A phenylalanine on one of the target's helices offers an aromatic face in a site otherwise rich in lysines. The target is the ribonuclease P protein component from a Flavobacteriaceae bacterium, and the binder is a helical miniprotein of 73 residues. All structures and binding outcomes here are computed, with no experiment behind them.

Target sequence: MSVILSSNNKLKSAKTIDLLFSKGKYLKVPGFSLVYLKQQKKNPCGLCVGFSVGKKNQALAVNRNKTKRLMRESFRLCSGAVLNSKKTYYNLMFLCLESNPPSFSVVSDKIKSLLLSFAEAIKND

Starting binder: QEEREERRRELREEFEKLLEQAGSESNGRVNGDAVFKFFEENGVDDDEKEELIDYYAEYAMERAAELAEAQSQ

In silico complex, binder last:
Amino acid sequence: MSVILSSNNKLKSAKTIDLLFSKGKYLKVPGFSLVYLKQQKKNPCGLCVGFSVGKKNQALAVNRNKTKRLMRESFRLCSGAVLNSKKTYYNLMFLCLESNPPSFSVVSDKIKSLLLSFAEAIKND
Amino acid sequence: QEEREERRRELREEFEKLLEQAGSESNGRVNGDAVFKFFEENGVDDDEKEELIDYYAEYAMERAAELAEAQSQ
């Protein structure tokens, strides 16, 4: 597993997050989404990733934090296998739309599905 | 240390208040420029920024959903 969620691969700028939600493209599976946008200025580390759960989906902060942790671990475990060939200059945000924290198995399947769709979506461009 | 933990708690509380405050004329929403200014004014370090950016992402997701709902139909 070559991809690691270090500080270099995290979304670090509120302005970047603003652009992502205003101009990004969406990939969707039931209960989850991935919004992505090509980087205007290439980050030397390539991929920058964030994870979010809306307050209207999960009102309790403890639940949102648990769900974000599950998504983060799922991404860390599967991203190397899915994105292992080329450095990718994109900003990503994974979104959970479920009303309760899903099981790790469910989160892992959804994150992997979204990553596969993302890899296919950027393959020709 | 207790002082560092209290500072992080205080920063989080002030940041959440910033995000929840109703603004002036427009829609009263906080943007990335306001967040950058908050970080500068409070001397927020890199570890503290990572935590606060997570909260900003939740805020931005909520705002984007509200805008999309207003545009959908």

That phenylalanine is the target's Phe21, and the binder's third helix lies across it. Every replacement is made in the binder, and each mutant is built on and compared with the incumbent, the best design so far.

Could you tell me whether E50Y+E58Q+E62Q improves the binder's predicted affinity?

Result: No, predicted affinity drops sharply. Three acids leave the third helix: Glu50, paired with the target's Lys10, Glu58, paired with its Arg64 and Lys68, and Glu62, which grazes its Lys55. Shedding so much negative charge may hurt against a basic surface, but the mutant has no reliable pose to examine.

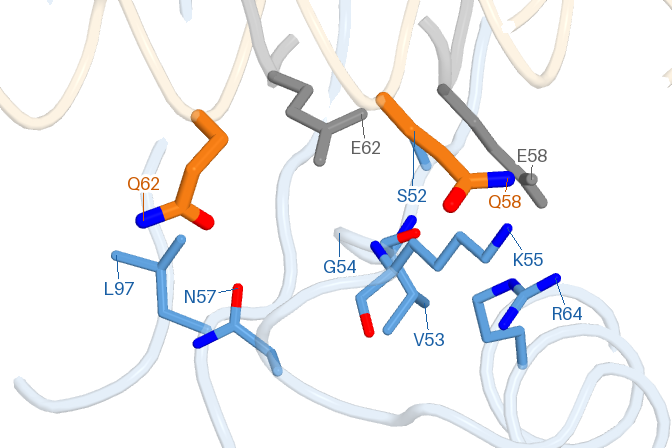
E58Q and E62Q near the target's Lys55 and Arg64, with old side chains gray, new ones orange and target residues blue. Here and below, any dashes link polar atoms that lie close in one sampled model; the description keeps to bonds found in a majority of the models.

In which direction does I53W+M61Y push predicted binding?

Result: Far downward. In the incumbent, Ile53 rests on the target's Lys12, Ser13 and Ala14, while Met61 fits among its Phe21, Ser52, Val53, Gly54 and Leu95. The mutant cannot be placed with confidence. Rigid aromatic rings plausibly crowd these close contacts, though either replacement could be responsible.

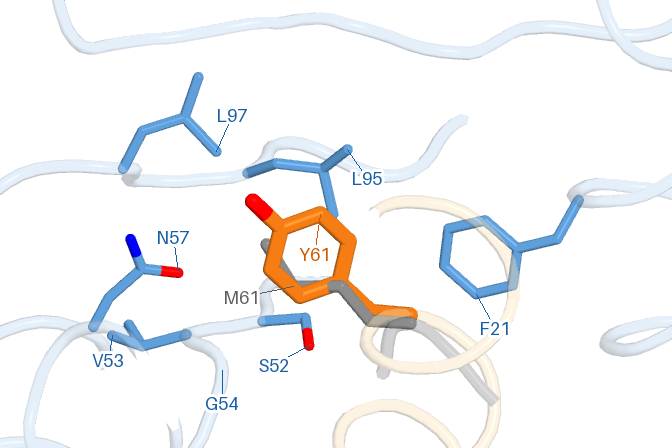
M61Y beside the target's Phe21, Ser52, Gly54 and Leu95.

What is the predicted effect of E58K+M61Q+E62G on binding?

Result: Strongly negative, again without a trustworthy pose. Lys58 would bring positive charge toward the target's Arg64 and Lys68, Gln61 would put an amide in a largely nonpolar spot, and Gly62 could loosen the helix. Their shares cannot be separated.

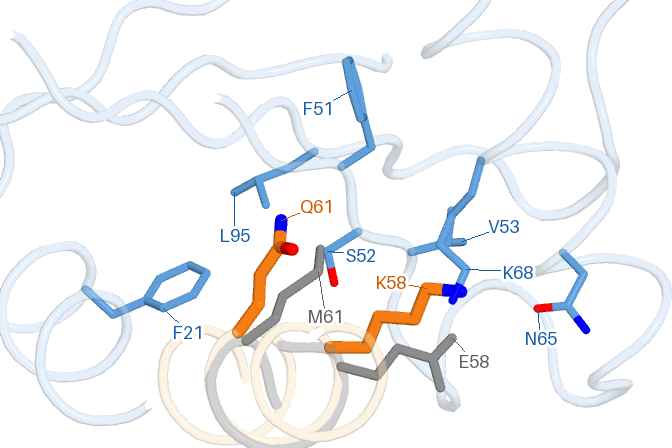
M61Q and E58K overlaid on the incumbent's pose, near the target's Phe21, Leu95 and Lys68.

Does F36E+A64M+A65Q improve predicted affinity?

Result: Yes, it improves, and this mutant becomes the incumbent. On the second helix, Phe36 has no lasting target contact, whereas Glu36 hydrogen-bonds to the backbone of the target's Ala14 and lies against its Lys15. An acid suits that positive neighborhood. Met64 keeps alanine's contact with the target's Phe21, and Gln65 just reaches its Asn57 and Leu97. The gain belongs to the three together.

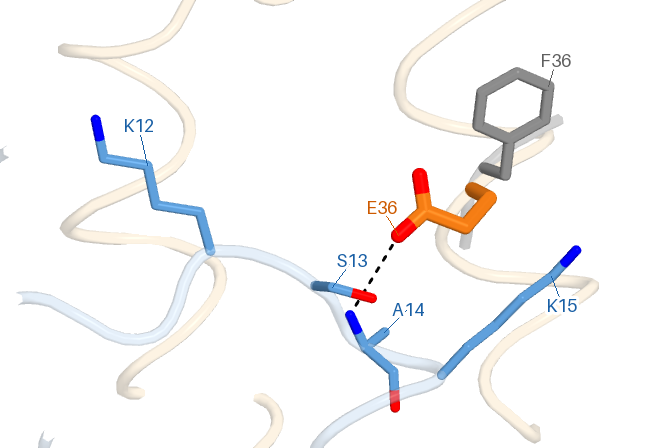
F36E beside the target's Lys12, Ser13, Ala14 and Lys15.

Which way does E36W+E58N+A60L move predicted binding?

Result: Steeply downward. Trp36 gives up the glutamate's contacts with the target's Ala14 and Lys15. Asn58 trades two salt bridges for a hydrogen bond to the target's Ser52. Leu60 adds the target's Ile17 to its contact with Phe21, but the extra packing apparently cannot make up for the other changes.

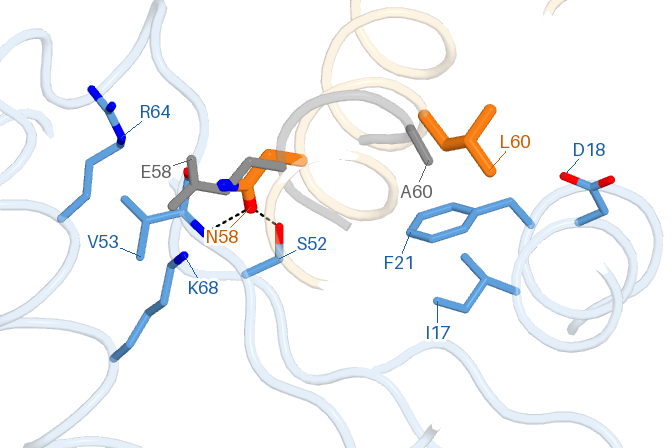
E58N and A60L near the target's Ile17, Phe21, Ser52, Arg64 and Lys68.

What is the computed effect of M61V+E62D?

Result: Positive, so both replacements are carried forward. Val61 touches less than methionine does, keeping the target's Phe21 and Gly54. Asp62, however, nestles against the target's loop from Gly54 to Lys56 and hydrogen-bonds to the backbone of Lys55 and Lys56. The binder's Met64 also gains the target's Tyr26 and Leu95. Two shorter side chains may let the helix settle closer.

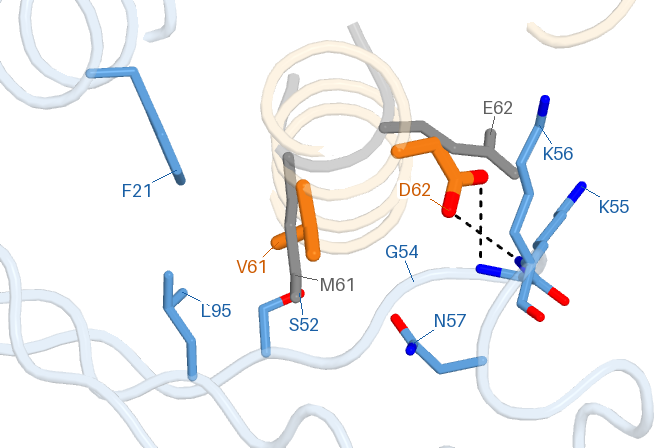
M61V and E62D with the target's Phe21, Gly54, Lys55 and Lys56.

Would you say D62G+M64T raises predicted affinity?

Result: No, it drops. Gly62 has no side chain to hold the target's loop, and Thr64 only brushes the target's Phe21 and Tyr26, losing Leu95. The binder's Gln65 gains a hydrogen bond to the target's Asn57, which seems too little in exchange for a polar anchor and a hydrophobic one.

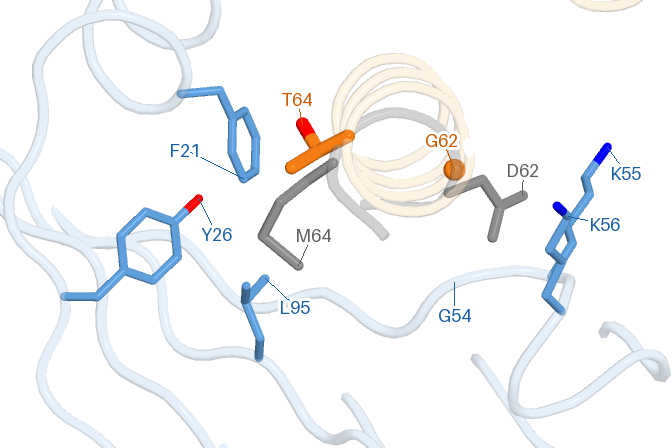
M64T and D62G near the target's Phe21, Tyr26, Lys55, Lys56 and Leu95.

In which direction does E2S+N31S+V44A push predicted binding?

Result: Upward, making this the new incumbent. All three sit in binder loops. Positions 2 and 44 make no lasting target contact, and Ser31 skims the target's Asp18 just as asparagine does. Small gains and losses appear elsewhere, but the contacts do not explain the improvement.

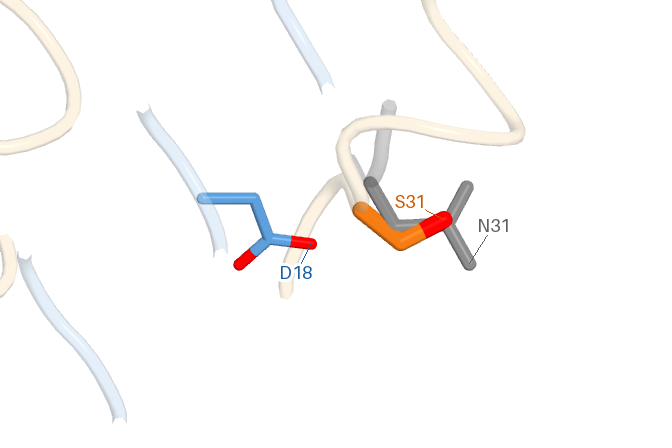
N31S beside the target's Asp18.

What effect is A34V+K49R expected to have on binding?

Result: Neutral, and the incumbent stays. Neither position 34 in the second helix nor 49 in the third holds the target, before or after. Modest changes away from the contact face appear to be tolerated.

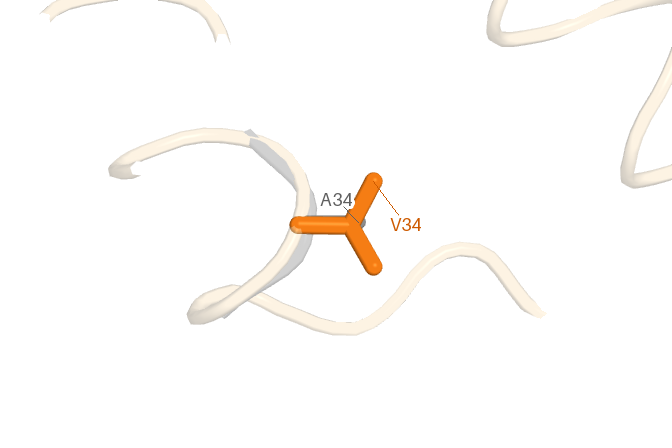
A34V, with no target residue close enough to be drawn.

Can you tell me whether S31D+D62E+M64A improves predicted affinity?

Result: No, it falls a long way. Ala64 abandons methionine's packing on the target's Phe21, Tyr26 and Leu95, the most visible loss. Glu62 keeps the aspartate's loop contacts, while Asp31 sets an acid near the target's Asp18. The binder's Glu16 also loses a salt bridge to the target's Lys55.

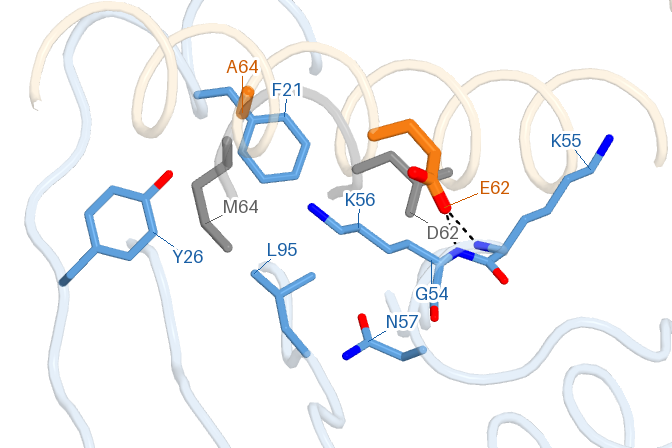
D62E and M64A with the target's Phe21, Tyr26, Lys55, Lys56 and Leu95.

Which way does S31K+E50D+D62E send predicted binding?

Result: Far downward. The shorter Asp50 loses the salt bridge to the target's Lys10, Lys31 hardly meets its Asp18, and Glu62 again preserves the loop contacts. This mutant and the previous one both replace Ser31 and lengthen Asp62, so either position may matter in ways the contacts do not reveal.

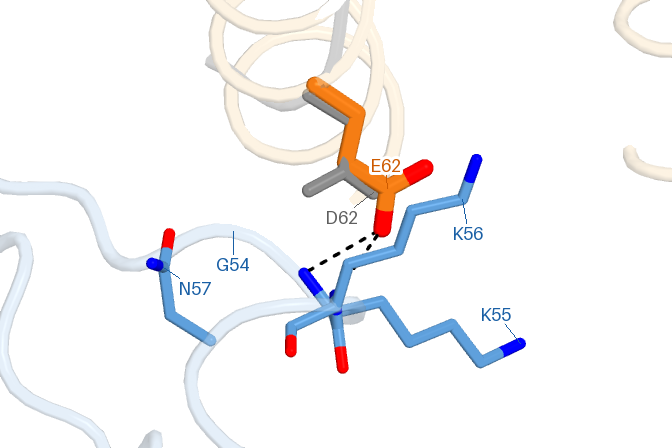
D62E beside the target's Gly54, Lys55, Lys56 and Asn57.

What is the predicted effect of S24A+R29H+D33E?

Result: Neutral, so nothing is carried forward. In a binder loop, His29 turns arginine's salt bridge with the target's Asp18 into a hydrogen bond. Glu33 lies against the target's Lys15 without aspartate's salt bridge and approaches the like-charged Asp18. Position 24 stays out of contact. This edge of the interface seems to accept some rearrangement.

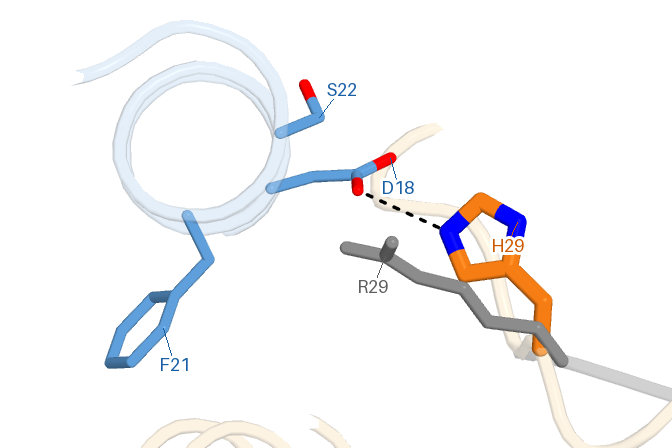
R29H near the target's Asp18, Phe21 and Ser22.

Does E36A+D62S+E66Y improve computed affinity?

Result: No, it declines. Ala36 lets go of the target's Ala14 and Lys15. Ser62 still hydrogen-bonds to the backbone of the target's Lys55, but no longer to that of Lys56, which position 66 only grazes in either form. The likely cost is two weakened backbone anchors, along with less negative charge.

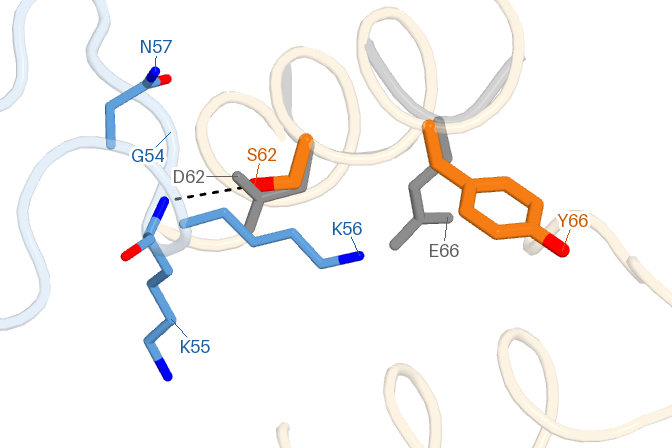
D62S and E66Y beside the target's Gly54, Lys55, Lys56 and Asn57.

In which direction does E50R+E69R push predicted binding?

Result: Nowhere; it stays about level, and the incumbent is kept. Arg50 forfeits the salt bridge to the target's Lys10, and Arg69 puts like charge beside its Lys56. These pairs lie toward opposite ends of the third helix, where exposure to water may make them worth little. The lost Lys10 bridge is therefore a weak explanation for the earlier falls.

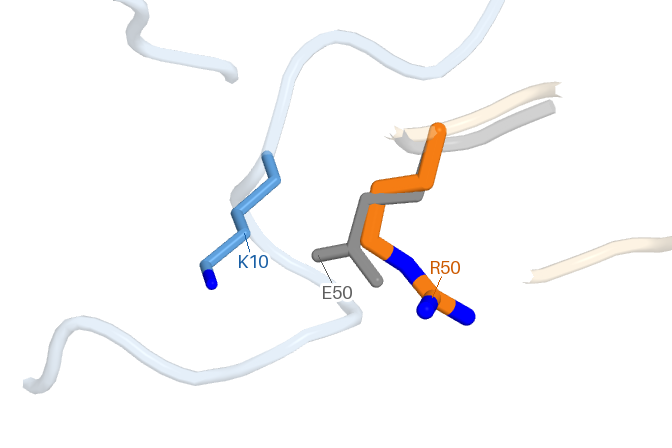
E50R near the target's Lys10.

How would you describe the predicted effect of R29Q+Q65M?

Result: Negative. Gln29 loses touch with the target's Asp18, which both arginine and histidine engage. In the incumbent, Gln65 hydrogen-bonds to the target's Asn57 and rests on its Leu97; methionine lacks the amide and scarcely reaches either. Either lost polar link could account for the decline.

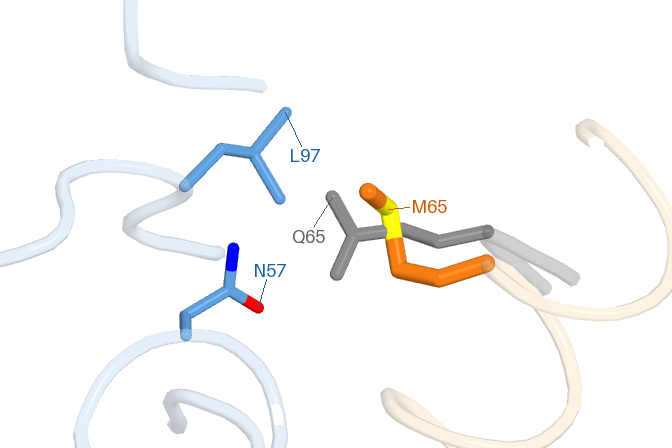
Q65M beside the target's Asn57 and Leu97.

Could you say whether A34V+E58A+A60L improves predicted affinity?

Result: No, it is roughly steady, and the incumbent remains. Ala58 keeps a backbone hydrogen bond to the target's Ser52 but loses the salt bridges to its Arg64 and Lys68. The binder's Asp54 picks up Lys68, Leu60 adds the target's Ile17, and Val34 stays clear. Glu58 is thus replaceable in this setting, perhaps through compensation, so its lost bridges alone do not explain the earlier setbacks.

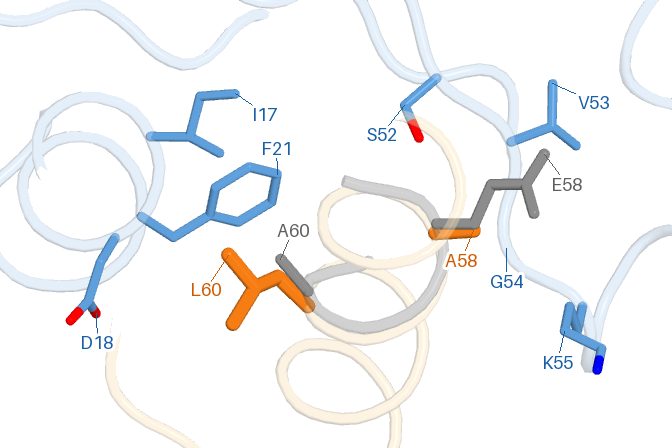
E58A and A60L near the target's Ile17, Phe21 and Ser52.

Which way does S31N+V61T move predicted binding?

Result: Downward. Threonine resembles valine in shape but swaps a methyl for a hydroxyl. Thr61 hydrogen-bonds to the target's Ser52 while losing its Phe21 and Val53, suggesting that nonpolar packing is worth more here. However, Asn31 also undoes an accepted replacement, and the binder's Arg29 loses its bridge to the target's Asp18, so the cause is uncertain.

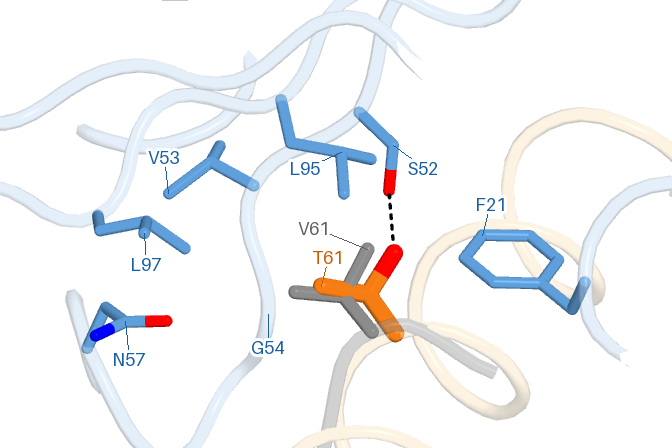
V61T with the target's Phe21, Ser52, Val53 and Gly54.

The best design overall carries F36E+A64M+A65Q, M61V+E62D and E2S+N31S+V44A. It has a confidently modelled interface and is predicted to bind far better than the starting design.

Final binder: QSEREERRRELREEFEKLLEQAGSESNGRVSGDAVEKFFEENGADDDEKEELIDYYAEYAVDRMQELAEAQSQ

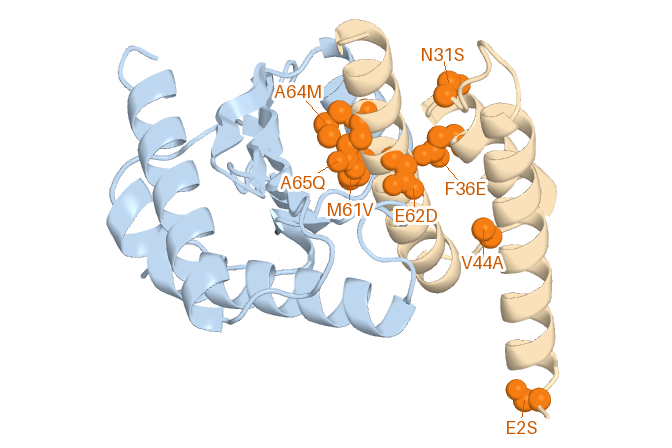
The final complex, with the target pale blue, the binder pale orange and side chains that differ from the start as orange spheres.

The predictions favor a binder that covers the target's Phe21 with well-sized nonpolar side chains: compact valine at binder position 61, and a long methionine at 64 that also reaches the target's Tyr26 and Leu95. The binder's Ile53, Tyr56 and Ala57 continue this packing along the helix. Around it, the predictions favor acids that bond to the target's backbone, with Asp62 at the Lys55–Lys56 loop and Glu36 at Ala14. They also favor an amide at binder position 65 for the target's Asn57, a hydrogen-bond donor at 29 for its Asp18, and serine at 31, for reasons the contacts leave unclear.

The salt bridges from binder positions 50, 58 and 69 look more negotiable. What the predictions discourage is aromatic bulk at 53 and 61 together, a polar residue at 61, a short one at 64, and giving up Glu36 or Asp62. Since every mutant combines replacements, each preference is an inference from the pattern across them.